Editing a minibinder against ribosomal protein bS20

The target was small ribosomal subunit protein bS20 from Clostridia.

Target sequence: MPNIKSSIKRVRSSKAKADANKSRRSELRTIVKKAIVAKEQGLPEADELARVAQAKIDRAVSDGLIAKNTAARRKSRIARVETLDA

Starting binder: MSPELRRLLRLLRELERMVEALPRVSPKEADGFSARVFRIMDEVERIARRRIRALKAEGPTPENRRKVEETKELGDKALRVGDEIDLDLMFIE

This is the structural model for those sequences.
């Protein structure tokens, strides 16, 4: 039987890469949401969360995880969002 | 229901319809879809902030405080939906 174990390994490796990207996108989504919510609610940690989110978006663009041309709009949103009750 | 709250609710419903359309948005369409979401979110903010400022200017009565909270809650809900769409669009391309 030629290479059945090799075929299984290849499938698992491709799935592991897909899972890692899905995990990275989930983590990015979480930190961006956290930053936006913190700024909407005027929390004291909002500026730090926004800086962390901005840096992670920049890294994700550099790594090819997200599209460059849409990331700038998201960063602008994070920088400008504030509570409605200001 | 006040005209401002009615409009906020219509904007929220429009965003919710856009959530339903999201799986059919192609990479070519993503920028235009995002721009529309952004315009709706900007209008939500404008309406909600204007109403909150007006209610506060009327005085700090319990009724006006309640109306401020109601306006903020609806506005925040709409903005949250819009931000979820934007986050999803970020990964299409």
């Amino acid at each position: 039987m030629p290479n059945i174990k090799s075929s299984i390994k290849r499938v698992r490796s491709s799935k592991a890469k897909a899972d890692a990207n899905k995990s990275r996108r989930s983590e990015l989504r979480t930190i961006v949401k956290k930053a936006i919510v913190a700024k909407e609610q005027g929390l004291p940690e909002a500026d730090e969360l926004a800086r962390v989110a901005q840096a992670k978006i920049d890294r994700a663009v550099s790594d090819g995880l997200i599209a460059k041309n849409t990331a700038a709009r998201r960063k602008s949103r994070i920088a400008r969002v504030e509570t409605l009750d200001a | 229901m006040s005209p401002e709250l009615r409009r906020l609710l219509r904007l929220l419903r429009e965003l919710e319809r856009m959530v339903e359309a999201l799986p059919r948005v192609s990479p070519k369409e993503a920028d235009g879809f995002s721009a529309r979401v952004f315009r709706i979110m900007d209008e939500v903010e404008r309406i909600a902030r204007r109403r909150i400022r007006a209610l506060k200017a009327e005085g700090p009565t319990p009724e006006n405080r309640r109306k401020v909270e109601e306006t903020k809650e609806l506005g925040d809900k709409a903005l949250r939906v819009g931000d979820e769409i934007d986050l999803d669009l970020m990964f299409i391309e």

All structures and binding effects described here were computed rather than measured, and they could be mistaken.

1. The first variant combined D86N and F91M in binder helix 3. D86 had rested against target R74 and shared a backbone hydrogen bond with it, while F91 had touched target R25, L28, R29 and I66. Introduced together, the edits improved the predicted affinity, and this variant became the reference, the design on which further edits were made. N86 kept the hydrogen bond, and M91 lay against target R25, S26 and R29. The contacts did not explain the gain or assign it to either edit.

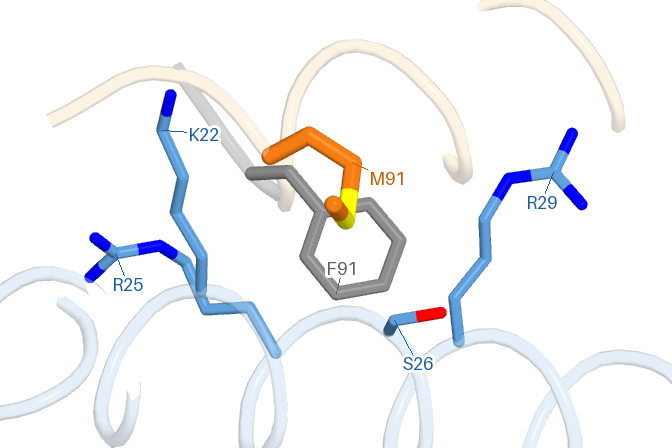
F91M is shown with the old binder laid onto the new pose, the old side chain gray, the new one orange, and target K22, R25, S26 and R29 blue. In every panel, a dashed line is a polar contact in that particular model; the description keeps to bonds found in a majority of the models.

2. D83E lengthened a helix 3 acid that had touched target I36 and formed a salt bridge with target R77. The variant was predicted to bind the target about as well as the reference and was not kept. E83 preserved both contacts while lying near the like charge of target E40, so the site apparently accepted either acid.

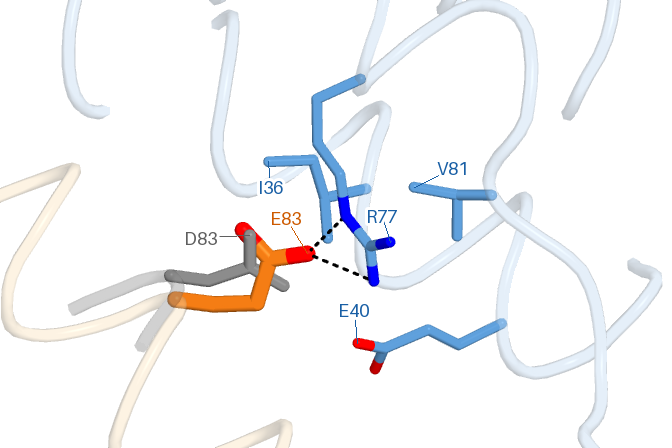
D83E is shown with target I36, E40, R77 and V81.

3. S34Q in helix 2 was paired with M90Q in helix 3. S34 had only grazed target R73 and R74, whereas M90 had nestled among target L28, R29, V32 and R74. Here the edits lowered predicted binding sharply and were dropped. The variant could not be placed reliably on the target. A polar amide may have suited the partly hydrophobic site of M90 poorly, although S34Q could also have contributed.

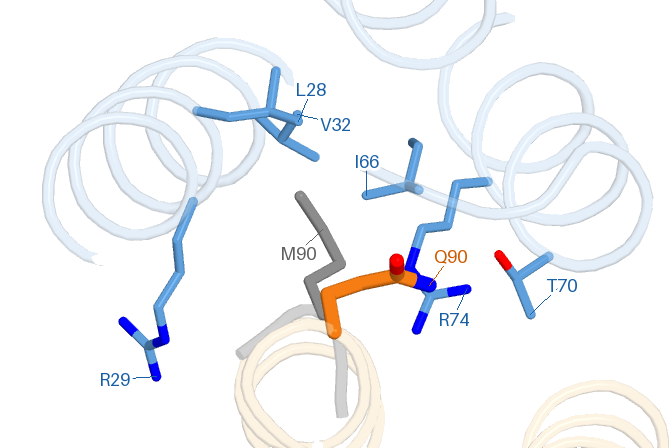
M90Q is laid onto the earlier pose beside target L28, R29, V32 and R74.

4. M91F restored phenylalanine where methionine had touched target R25, S26 and R29. For this variant the computed affinity improved, making it the reference. The ring reached target R25, L28, R29, L65 and I66, and its broad face probably covered this patch better than a flexible chain. Only D86N now separated the binder from the start, which pointed to that edit as the source of the first gain.

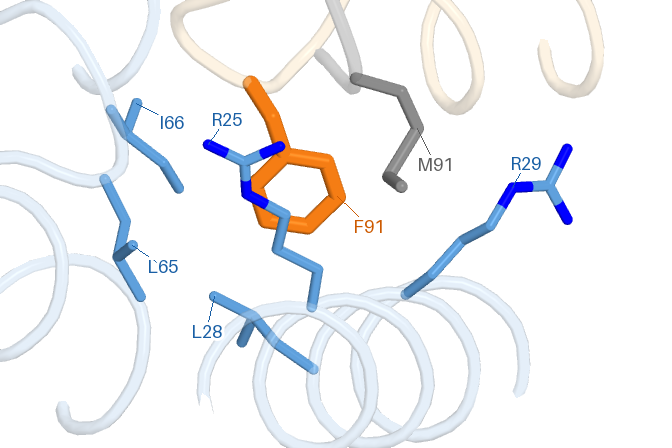
M91F is shown in an overlay with target R25, L28, R29, L65 and I66.

5. M41E placed an acid in helix 2, where methionine had leaned against target R77. The variant was predicted to engage the target far less strongly than the reference and was discarded. E41 did form a salt bridge with R77, but binder D31 lost its hydrogen bond to target N69. Arginine has a nonpolar stem, and covering it was probably worth more than adding an acid to a charge already paired with binder E45 and D83.

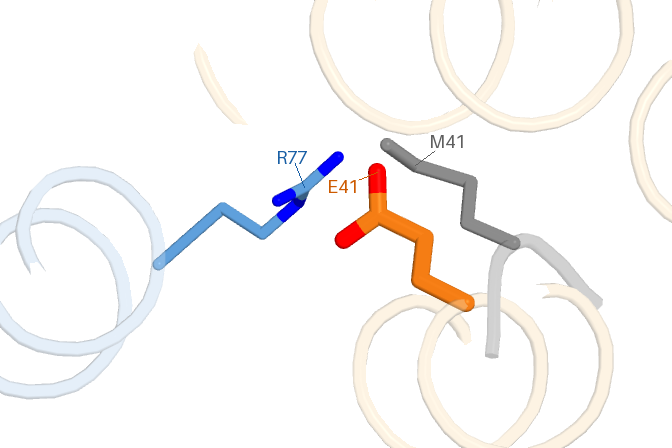
M41E is shown with target R77.

6. D76R and D83F replaced two acids in helix 3. D76 had sat near the like charge of target E40, and D83 had touched target I36 and paired with target R77. Once introduced, the edits severely compromised the predicted affinity, so the reference stood. R76 met target E40 and formed a salt bridge with target D85, while F83 touched target I36, R77 and V81. However, the salt bridge from position 83 was gone, and binder E45 and I52 left target L84. These losses may have outweighed the new contacts.

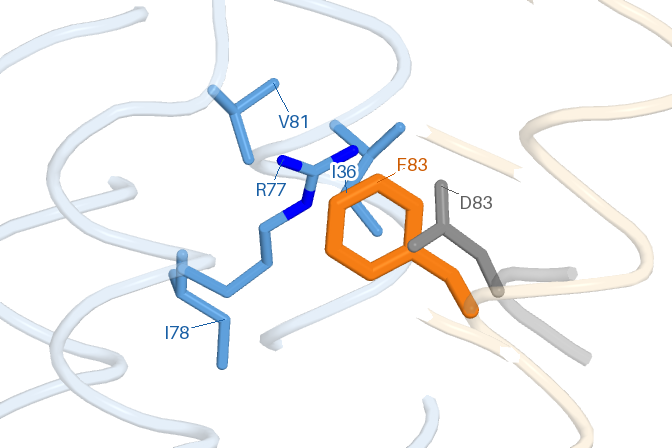
D83F is shown with target I36, R77, I78 and V81.

7. F91I removed the helix 3 ring that had spanned target R25, L28, R29, L65 and I66. The prediction was that this variant bound the target worse, and phenylalanine stayed. I91 reached only target R29. As with methionine, hydrophobic character alone seemed insufficient without the ring's breadth.

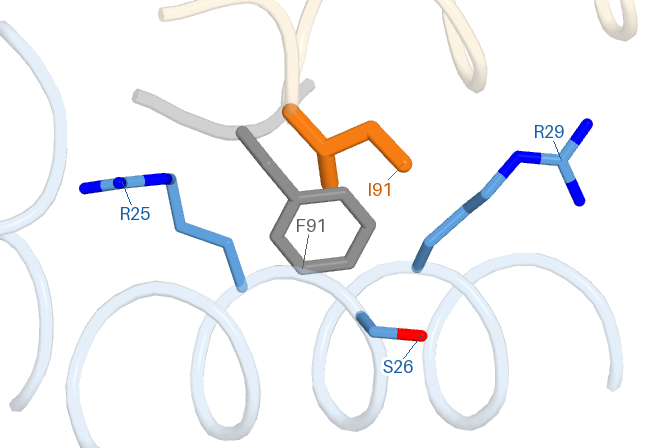
F91I is shown in an overlay with target R25, S26 and R29.

8. A48N and I52R altered successive turns of helix 2, where both original residues had touched target L84 and I52 had also met target D85. Here the pair greatly lowered modelled binding and was rejected. N48 found no lasting partner, R52 formed a salt bridge with target E82, and binder R49 lost its hydrogen bond to that residue's backbone. The polar replacements probably dismantled the nonpolar seat for L84.

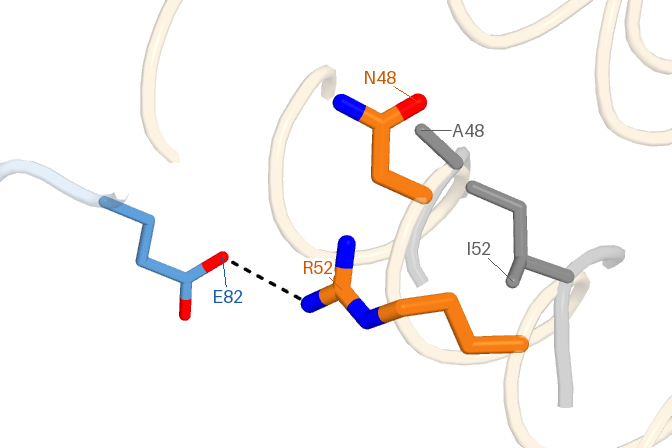
A48N and I52R are shown in an overlay with target E82.

9. N86D and M90I were combined in helix 3. N86 had lain against target R74 and shared a backbone hydrogen bond with it, while M90 had touched target V32, I66 and R74. For this variant the predicted affinity improved, and it became the reference. D86 kept the hydrogen bond and added a salt bridge to R74. I90 settled against target R25, L28, R29 and R74, with a backbone hydrogen bond to R25, although binder F91 gave up L28. The branched side chain may have seated the helix end more snugly. Since the binder now differed from the start only by M90I, that edit accounted for the net gain over the starting design.

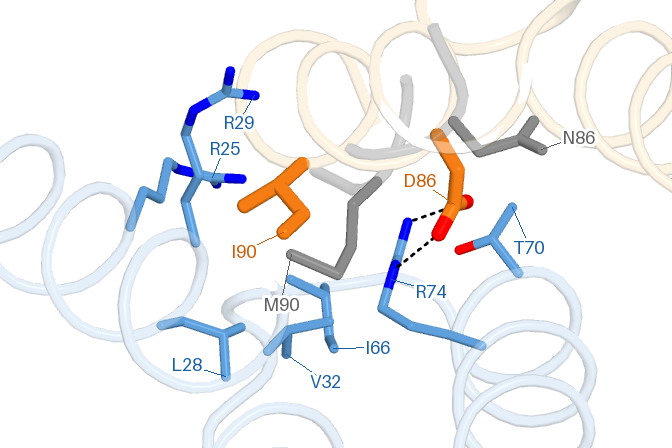
M90I and N86D are shown with target R25, L28, R29, V32, I66, T70 and R74.

10. A35L in helix 2 accompanied F91D in helix 3. A35 had scarcely reached target R73, while F91 had covered target R25, S26 and R29. The variant was expected to engage the target much less strongly than the reference and was set aside. No dependable binding arrangement emerged. Loss of the ring was a plausible cause, even with arginines nearby to attract an acid, but the effect of A35L could not be separated.

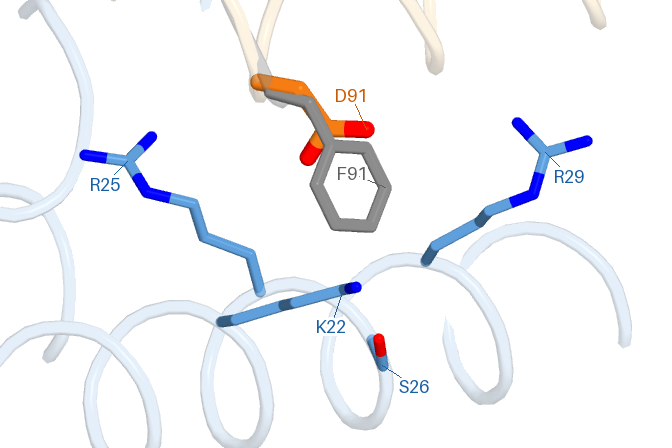
F91D is laid onto the earlier pose beside target K22, R25, S26 and R29.

11. V68Y enlarged a helix 3 residue that had just brushed target D85. Introduced into the binder, it left the predicted affinity about the same and was not adopted. Y68 touched D85 and hydrogen-bonded to it, but binder K56 traded its salt bridge with D85 for a bond to the backbone. The changes may have cancelled out.

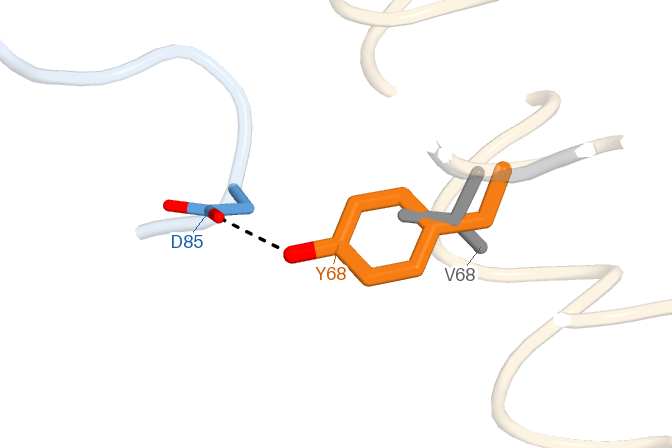
V68Y is shown with target D85.

12. L87P and F91Y changed the end of helix 3. L87 had rested on target R29, V32 and K33, and F91 on target R25, S26 and R29. This variant was predicted to bind far worse and was abandoned. The binder shifted, leaving P87 only skimming target R74 and Y91 without a stable contact. Proline lacks the backbone amide hydrogen that a helix relies on and probably distorted this segment, so tyrosine could not be judged alone.

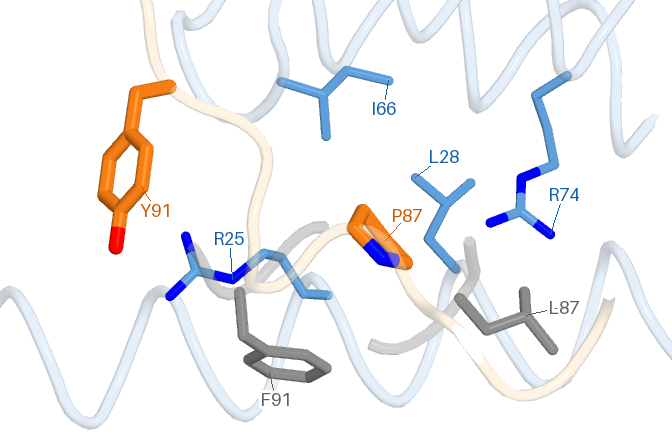
L87P and F91Y are shown in an overlay with target R25, L28, I66 and R74.

13. R13E in helix 1 was combined with I90M in helix 3. R13 had made no persistent target contact, whereas I90 had touched target R25, L28, R29 and R74. Here the edits lowered computed binding greatly, and neither was kept. E13 also lacked a partner, and M90 retained only R74, losing the backbone bond to R25. This agreed with a preference for isoleucine, though the charge reversal might also have disturbed the binder or its long-range electrostatics.

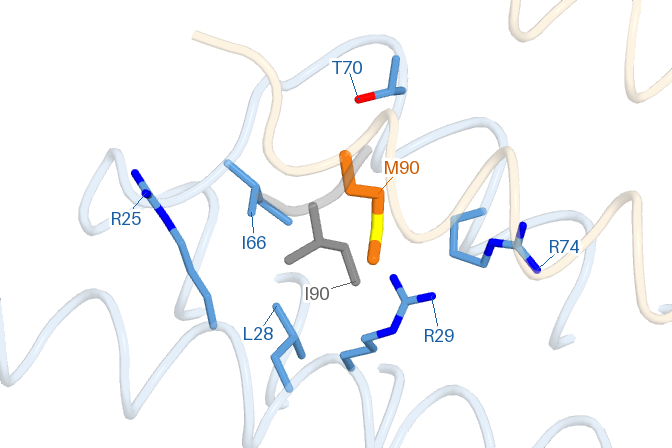
I90M is shown with target R25, L28, R29, I66, T70 and R74.

14. I90T altered only the isoleucine lying against target R25, L28, R29 and R74. For this variant the predicted affinity declined steeply, and I90 was retained. T90 touched only target I66. Threonine branches as isoleucine does but is smaller and polar, suggesting that the site needed nonpolar bulk as well as shape.

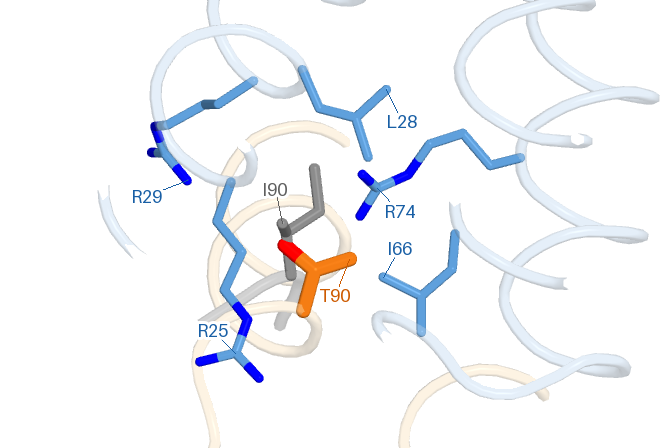
I90T is shown with target R25, L28, R29, I66 and R74.

15. D76E and D88S were made in helix 3, where D76 had grazed target L84 and D88 had formed a salt bridge with target R29. As modelled, the variant engaged the target far less strongly than the reference and was dropped. E76 remained marginal beside target T83 and L84, and S88 hardly reached R29. The missing salt bridge was a likely cause, but neither edit was tested alone.

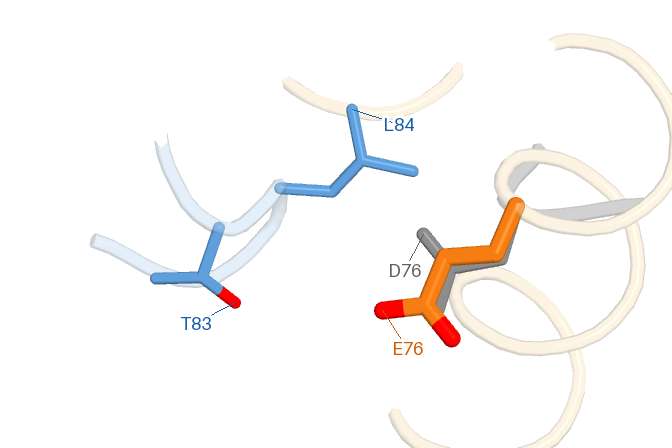
D76E is shown with target T83 and L84.

16. A35E replaced the helix 2 alanine at the fringe of target R73. With this edit introduced, the predicted affinity was roughly conserved, and the reference was unchanged. E35 lay against R73 without forming a salt bridge, which suggested room for a larger residue but little to gain from an acid.

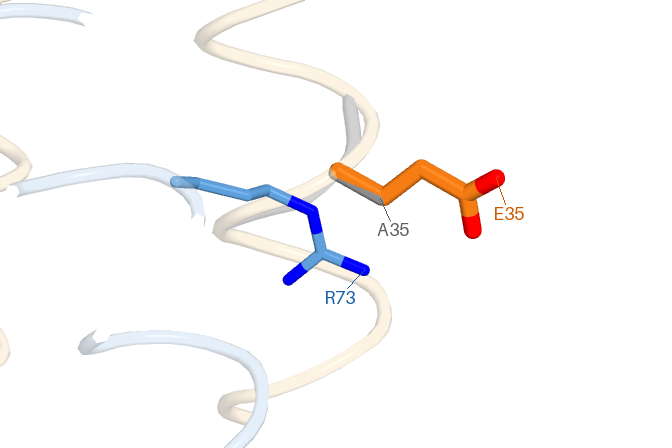
A35E is shown with target R73.

17. V68E and L79Q made two helix 3 positions polar. V68 had lightly touched target D85, and L79 had pressed against target L84. The variant was predicted to bind worse and was not carried forward. E68 had no regular contact, and Q79 left L84 to hydrogen-bond with target R77. Binder E45 lost its hold on both of those target residues, so disruption of that cluster may have explained the decline.

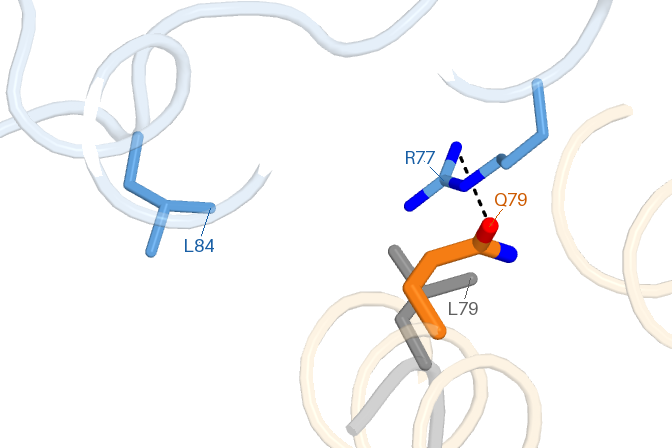
L79Q is shown with target R77 and L84.

18. E45W replaced the helix 2 glutamate that had paired with target R77 and touched target L84. Here the edit lowered predicted binding sharply and was rejected. W45 contacted target E82 and L84, but the salt bridge vanished, as did hydrogen bonds from binder R49 to target E82 and from binder D86 to target R74. Added bulk apparently could not replace a well-placed charge.

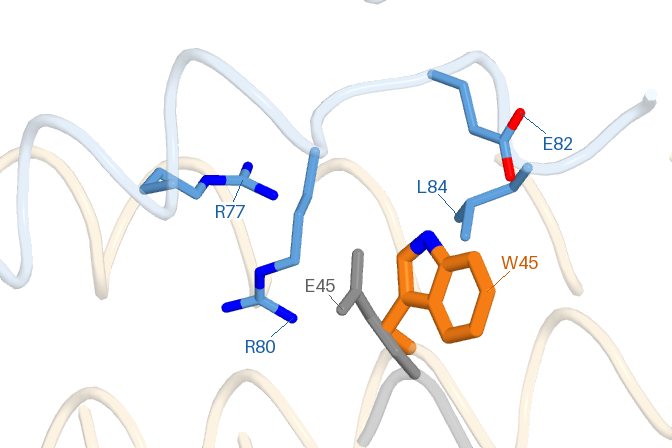
E45W is shown with target R77, R80, E82 and L84.

The best design was variant 9, which differed from the start only by M90I yet was predicted to bind far better.

Final binder: MSPELRRLLRLLRELERMVEALPRVSPKEADGFSARVFRIMDEVERIARRRIRALKAEGPTPENRRKVEETKELGDKALRVGDEIDLDLIFIE

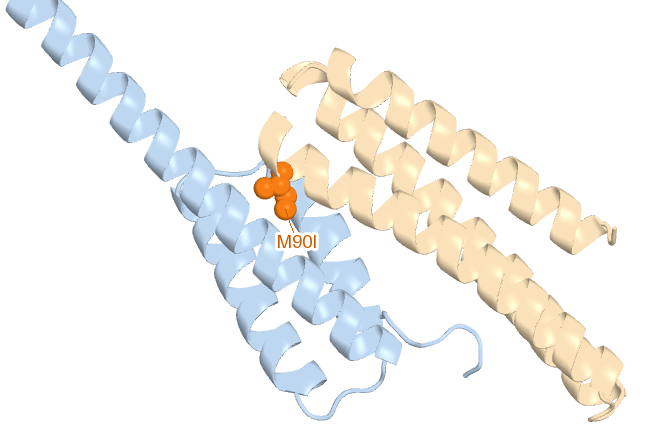
The final complex is shown with the target pale blue, the binder pale orange and the M90I side chain as orange spheres.

The predictions favored a binder whose helices 2 and 3 covered two nonpolar sites. At the first, binder L87, I90 and F91 met target L28, V32 and the neighboring basic side chains. Isoleucine was preferred to methionine or threonine at position 90, and phenylalanine to methionine or isoleucine at 91. At the second, binder A48, I52 and L79 surrounded target L84, although the case for keeping them nonpolar rested on paired edits.

Around target R77, the predictions favored nonpolar methionine at binder position 41 and glutamate at 45, with either acid accepted at 83. Binder D88 also appeared worth keeping opposite target R29. Binder position 86 accommodated aspartate or asparagine, and extra contacts from 35 or 68 brought no predicted benefit. The changes to avoid were polar groups at the nonpolar sites, removal of the acids paired with target R77 or R29, and probably proline in helix 3.